The target is the tRNA threonylcarbamoyladenosine biosynthesis protein TsaE from Bacteroidota.

Target sequence: MERKTTPVREELTAKTIEDLDEVVRRLIAFANGRRKMVFTGEIGAGKTTFIQRFCRHLGVREPVVSPTFSLVNEYLFLDENGKENLVHHLDLYRLKSEEEAIHIGIEEYLYDPWYCLIEWPEIIENLLPEEVVRINFEVEPDSGRKIIFL

Starting binder sequence: MSYKVYRAGNIYLVKLKPDNPEEYTDELLEYLRRVSSFDELPEEIKEALLDLFRKIGRSPEELEELKVYPMPSDGNLKFDENSRIYVRLKFRER

A model of the two together, with the target as the first chain:
């Protein structure tokens, strides 16, 4: 009997920074080698904070800050073989159109072998890789977060 | 080979769906990442792009830049039916 076992949803709750670090580990396992990830959720929902923990887990040593105004920030880390890897951190909140994305060369970040962590991905939905990992943040009444992998 | 196209001015981003993804070995994928001219492309990709060129009224001689981005669906394992090849084409202004 053939079985399709691709995870289509995982739901986690986080209230502390230590909770976020566990969610990071679960996300990496869920991603199964995929490096292109999109983060959705309302403003202030914790997307950038989570990305900071994610980058720290990878070994990024420089400060991770939201690239809302710069559009793209890039970070370095060393993998288990000592090779340099990149993280592209995109915040598309201020991007106005799909055409603008193409004009600035967004494909250089979407289609290379490095991590690409994208906040506010909606305007480039058509350009996303087929198997992009999707992470949604919901704020709960107690200020906790529900974090959903799709 | 089917494809979808997205445009900004003289730049076209082409999303190709290979008919036989299993034929895209690691060596072929690495070759594709180094391609910079139309003549270097595998024949099936050339044929798809020529179909596009006819539809948009352009020719390979008008290309200023070409770059290929092969995208395995699962982070480097193997090309499968969910894998895509993206091609960036920039044409000279007329």
């Amino acid at each position: 009997m053939e079985r399709k076992t691709t995870p289509v949803r995982e739901e986690l709750t986080a209230k502390t920074i230590e909770d976020l670090d566990e969610v990071v580990r679960r996300l990496i396992a869920f991603a199964n080698g995929r490096r292109k990830m999109v983060f959705t959720g309302e403003i202030g929902a914790g997307k950038t904070t989570f990305i900071q923990r994610f980058c720290r887990h990878l070994g990024v040593r420089e400060p991770v800050v939201s690239p809302t105004f710069s559009l793209v920030n890039e970070y370095l880390f060393l993998d288990e073989n000592g090779k340099e890897n990149l993280v592209h951190h995109l915040d598309l909140y201020r991007l106005k159109s799909e055409e603008e994305a193409i004009h600035i060369g967004i494909e250089e970040y979407l289609y290379d072998p490095w991590y690409c962590l994208i906040e506010w991905p909606e305007i480039i939905e058509n350009l996303l890789p087929e198997e992009v990992v999707r992470i949604n943040f919901e704020v709960e009444p107690d200020s906790g977060r529900k974090i959903i992998f799709l | 080979m089917s494809y979808k196209v997205y445009r900004a001015g003289n730049i076209y981003l082409v999303k190709l769906k290979p008919d036989n993804p299993e034929e895209y070995t690691d060596e072929l994928l690495e070759y594709l990442r180094r391609v910079s001219s139309f003549d270097e492309l595998p024949e099936e990709i050339k044929e798809a792009l020529l179909d596009l060129f006819r539809k948009i009224g352009r020719s390979p001689e008008e290309l200023e830049e070409l770059k290929v981005y092969p995208m395995p669906s699962d982070g480097n394992l193997k090309f499968d039916e969910n894998s895509r090849i993206y091609v960036r084409l920039k044409f000279r202004e007329r």

All structures and binding effects described here are computational predictions, not experimental measurements.

The first design carries Y6->H in the binder's first strand, and predicted binding is improved. Y6 lies against target N126 and L127 and hydrogen bonds to the N126 backbone. H6 keeps both neighbours but hydrogen bonds to target E98 instead. The smaller, polar ring plausibly suits this acidic neighbour well enough to offset losses elsewhere: binder M71 leaves target K36, and binder N82 loses its hydrogen bond to E131. This becomes the working design.

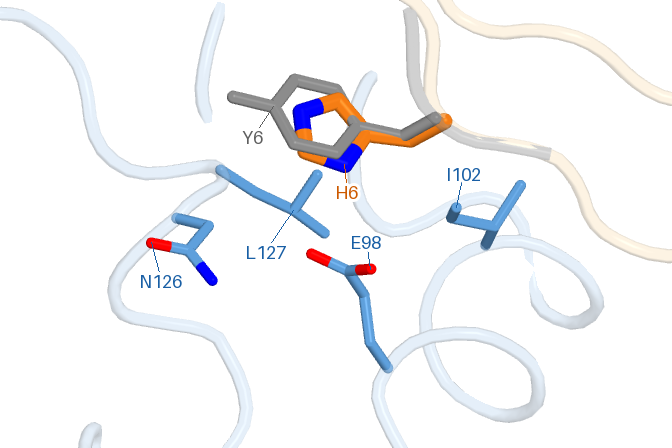
Y6->H beside target E98, I102, N126 and L127, with the old side chain in gray, the new one in orange and target residues in blue. In every panel, a dashed line is a polar contact in that particular model; the text counts only contacts that most of the models share.

Y69->E, in the third strand, is predicted to be strongly deleterious. The binder's tyrosine rests on target E107, E108 and Y111, whereas the glutamate variant has no reliable docked position. The likely cause is the loss of a broad ring, compounded by a negative charge beside the target's glutamates. Y69 stays.

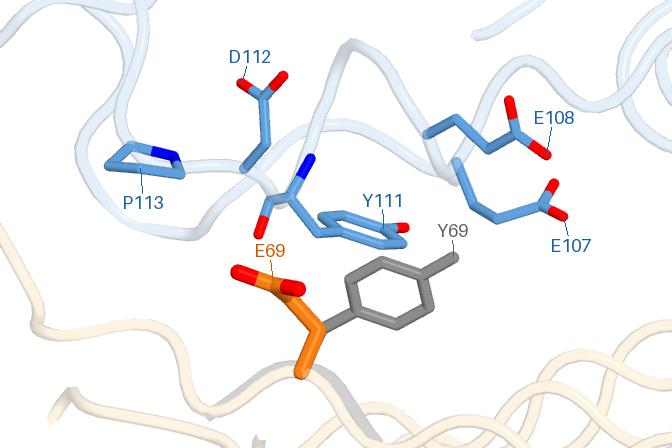
Y69->E overlaid on the working design, near target E107, E108 and Y111.

With A8->V in the first strand, predicted binding is sharply reduced. A8 fits against target E99, I102 and H103, while V8 touches E98, E99 and I102. Binder I11 and L13 both lose I102, and H6 loses L127. New contacts from binder M71 and Y86 do not compensate. The branched side chain may hold the sheet away from the target helix, and the mutation is dropped.

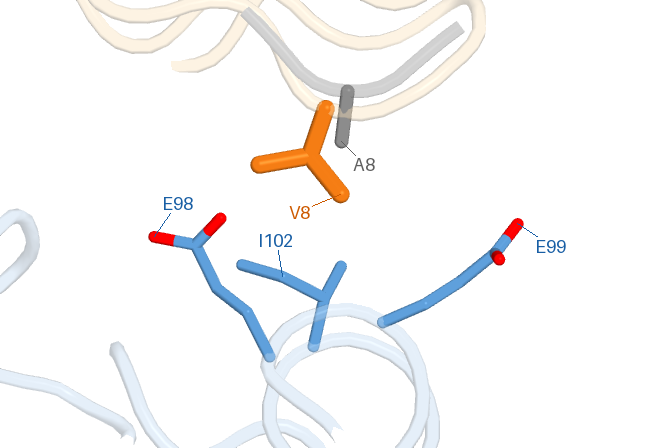
A8->V with target E98, E99 and I102, the old binder superimposed on the new pose.

The next design combines I11->W and N82->P, and the modelled interface deteriorates badly. In the working design, I11 on the second strand contacts target I102, and N82 in a loop contacts target K4. The variant cannot be placed with confidence. Tryptophan may be too bulky beside I102, or proline may distort the loop, but the effects cannot be separated. Neither is kept.

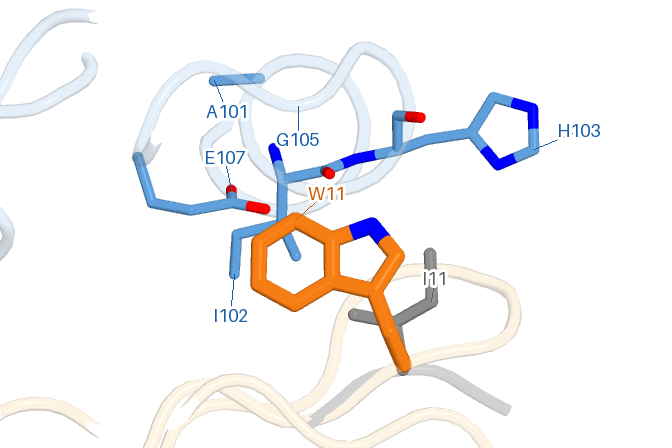
I11->W overlaid on the working design, near target I102, H103 and E107.

Pairing the reversion H6->Y with L13->F is predicted to be highly deleterious. The binder gives up the histidine that bonds to target E98 and the second-strand leucine that sits on I102 and E107, and no dependable pose emerges. Since the starting binder docks with Y6, suspicion falls on crowding by F13, although that mutation is not tested alone. Both are discarded.

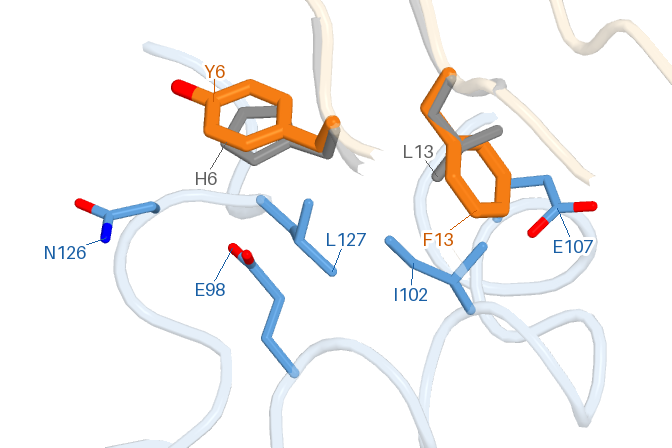
H6->Y and L13->F overlaid on the working design, near target E98, I102, E107, N126 and L127.

M71->D, in the third strand, greatly reduces predicted binding. The methionine covers target Y111 and P129, and with aspartate the model finds no convincing complex. A short, charged side chain is probably a poor substitute for a long, nonpolar one against these rings. The working design retains M71.

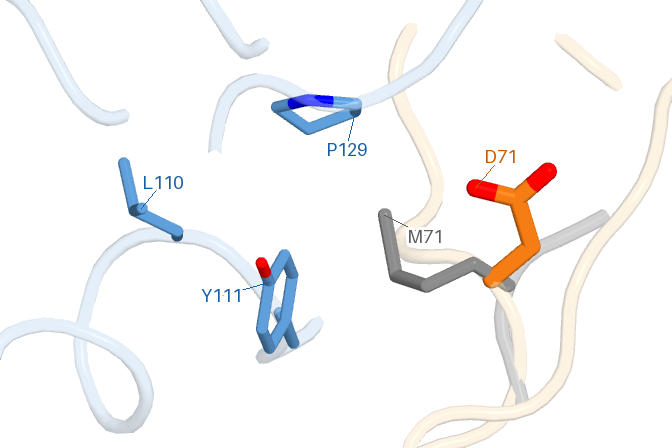
M71->D overlaid on the working design, near target L110, Y111 and P129.

Under M71->L together with D80->A, the modelled interface deteriorates substantially. L71 only grazes target Y111 and E131, in place of methionine's firm contact with Y111 and P129. Binder loop residue D80 merely brushes target R3, and A80 has no consistent partner. The binder shifts, separating its S73 from E131 and its R84 from E130, salt bridge included. Position 71 may need methionine's reach and flexibility as well as its hydrophobicity, though D80->A could contribute. The pair is rejected.

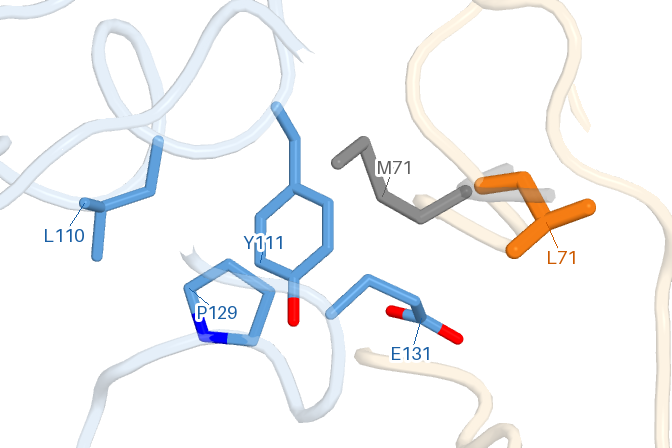
M71->L beside target L110, Y111, P129 and E131.

For R88->N in the fourth strand, predicted binding is reduced by a wide margin. The arginine lies along target E107 and forms a salt bridge with it, and the asparagine variant has no trustworthy pose. Asparagine is shorter and neutral, which suggests that reach, positive charge or both matter here. R88 remains.

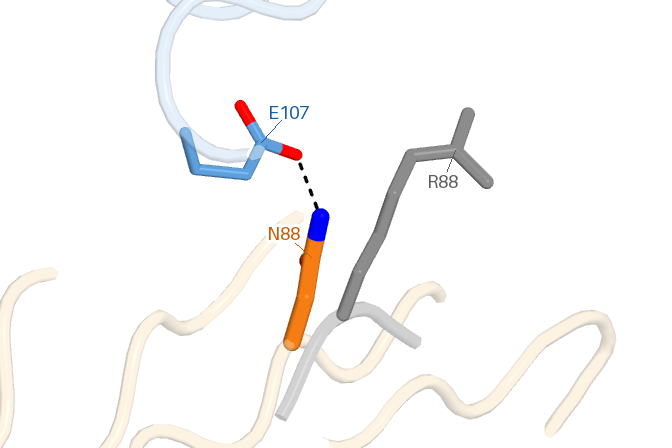
R88->N beside target E107.

H6->K is predicted to be very deleterious. Lysine could in principle pair with target E98, but the histidine's hydrogen bond and its contacts with N126 and L127 give way to an uncertain placement of the whole binder. Both histidine and tyrosine support docking, so a flat ring seems more useful here than a flexible positive charge. H6 is retained.

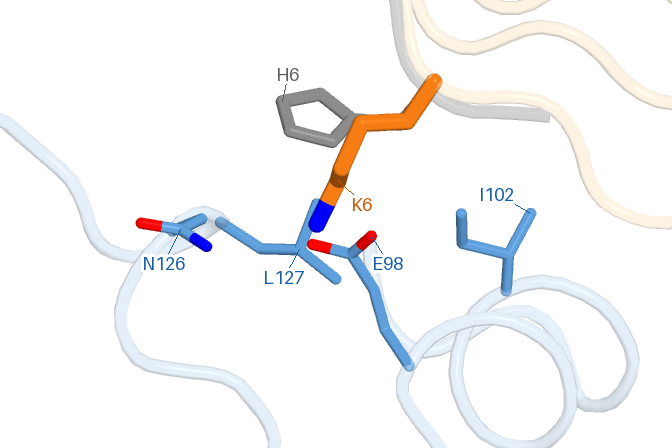
H6->K overlaid on the working design, near target E98, I102, N126 and L127.

A design with L13->F and R88->Q shows much reduced predicted binding. Both original binder residues contact target E107, with L13 also touching I102 and R88 supplying a salt bridge. No well-defined complex is obtained. Losing the arginine might be enough, given the asparagine result, but phenylalanine could also interfere. Neither mutation is carried forward.

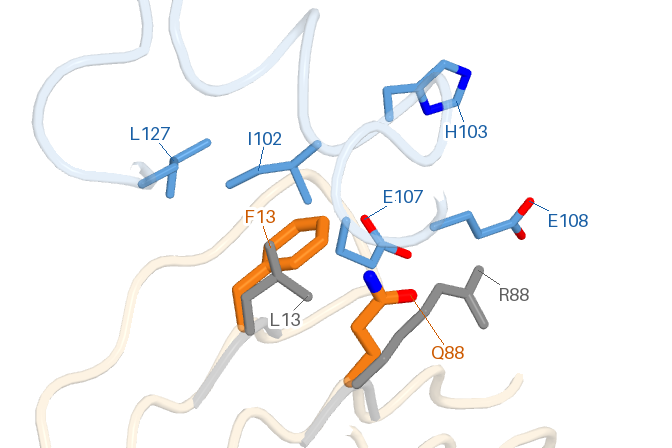
L13->F and R88->Q overlaid on the working design, near target I102, E107 and L127.

With Y69->T, the modelled interface deteriorates severely. Threonine generally suits a strand, but it is probably too small to span target E107, E108 and Y111 as the tyrosine does, and the binder's position becomes unreliable. Because threonine is uncharged, repulsion is unlikely to be the whole explanation for the earlier glutamate result. The tyrosine stays.

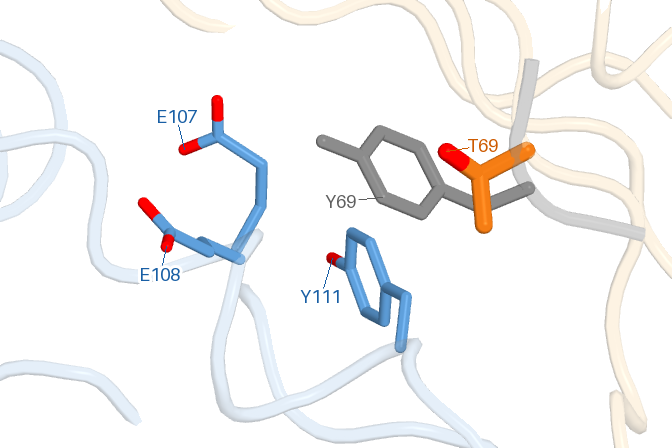
Y69->T beside target E107, E108 and Y111.

The combination of Y69->F and E81->Y is predicted to be roughly neutral. F69 preserves the tyrosine's contacts with target E107, E108 and Y111, suggesting that the ring matters more than the hydroxyl. Binder loop residue E81 only skims target R3, and Y81 makes no lasting contact. Elsewhere, binder K67 gains a salt bridge to E108, L13 moves from I102 to Y111, and S73 leaves E131. With no clear gain, the working design stays as it is.

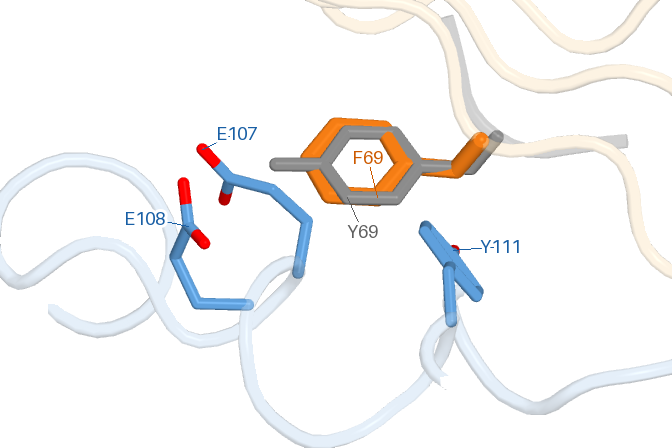
Y69->F beside target E107, E108 and Y111.

Next come S73->N and D74->N, in the loop after the third strand, and predicted binding is greatly improved. Before, S73 touches target E131, while D74 contacts R34 but also sits near the like charge of E131. Now N73 hydrogen bonds to the backbone of target Y111 and rests on D112 and P113, and N74 hydrogen bonds to the backbone of G33. Binder P72 picks up E131, L77 picks up R34, and L13 trades I102 for Y111, although R84 loses its salt bridge to E130. Neutral amides plausibly anchor the loop to exposed backbone while relieving repulsion, but neither mutation can be credited alone. Both enter the working design.

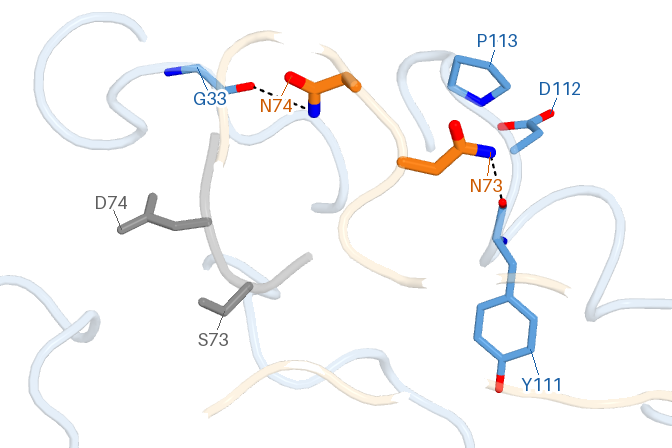
S73->N and D74->N with target G33, Y111, D112 and P113, the old binder superimposed on the new pose.

R7->A with R84->S is predicted to be markedly deleterious. In the first strand, R7 has only marginal contact with target E99 and I102, while R84 in the fourth lies against E130. The variant lacks a credible docking arrangement. Removing these arginines may weaken attraction to an acidic surface even without salt bridges, though their separate roles are unresolved. Both arginines are kept.

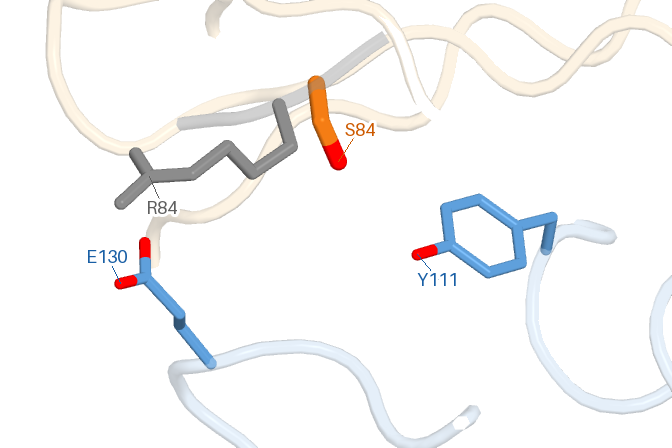
R84->S beside target Y111 and E130.

When P72->H is combined with Y86->M, the modelled interface deteriorates considerably. Loop residue P72 contacts target E131, whereas H72 hydrogen bonds to the Y111 backbone and touches D112 and P113. This largely duplicates the role of binder N73, which loses that bond and its D112 contact. M86, in the fourth strand, still meets Y111 as Y86 does. Binder L13 swaps Y111 for I102, and H6 and K15 gain hydrogen bonds to the backbones of target N126 and L128, respectively. The contacts do not readily explain so large a decline, though losing proline's rigidity or tyrosine's ring might. The pair is not adopted.

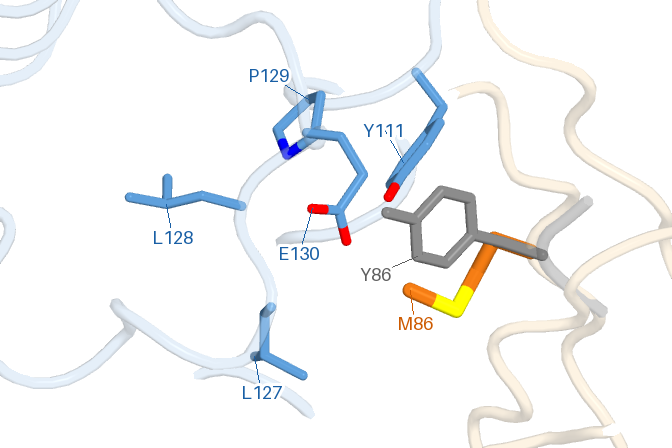
Y86->M beside target Y111, L128, P129 and E130.

With A8->K and R88->S, predicted binding is heavily reduced. The alanine nestled against target E99, I102 and H103 becomes long and charged, and the arginine paired with E107 becomes short and neutral. The model settles on no reliable pose. Crowding at position 8 and a lost salt bridge at 88 both fit earlier results, so either could be responsible. Neither mutation is kept.

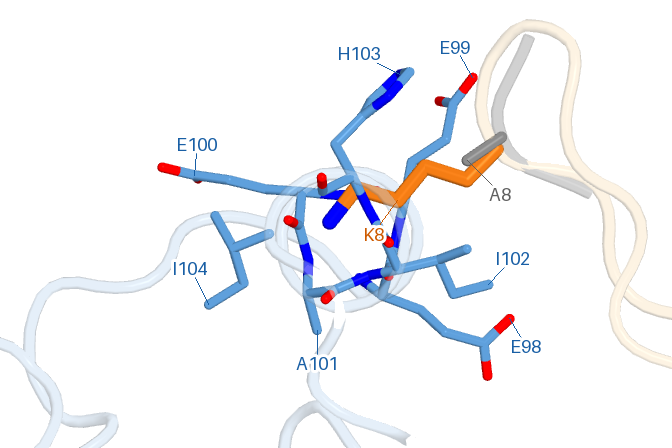
A8->K overlaid on the working design, near target E98, E99, I102 and H103.

The best design overall carries Y6->H, S73->N and D74->N. Its predicted binding is much improved over the start, and its interface is modelled with confidence.

Final binder sequence: MSYKVHRAGNIYLVKLKPDNPEEYTDELLEYLRRVSSFDELPEEIKEALLDLFRKIGRSPEELEELKVYPMPNNGNLKFDENSRIYVRLKFRER

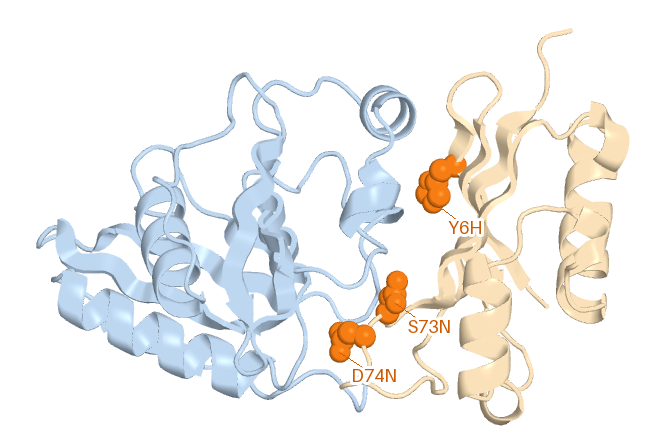
The final complex, with the target in pale blue, the binder in pale orange and the side chains that differ from the start as orange spheres.

The predictions favor a binder sheet that covers target I102, Y111 and P129 with closely fitted side chains and meets the surrounding glutamates with basic or polar ones. On the binder, that means histidine at 6 for E98, a small alanine at 8 against the helix, and aliphatic I11 and L13 alongside. Around target Y111, they favor an aromatic ring at 69 and methionine at 71, with Y86 in support. R88 pairs with target E107, K67 with E108 and K15 with E130, which R84 also touches, though only the arginines are probed by mutation. In the loop, the favored arrangement is P72 followed by asparagines at 73 and 74, bonding to the backbone of target Y111 and G33.

The predictions disfavor extra bulk at binder position 8, lysine at 6, short or acidic side chains at 69 and 71, and loss of R88. Large aromatics at 11 or 13, leucine at 71 and removal of R7 or R84 also look unfavorable, but that evidence comes only from paired mutations.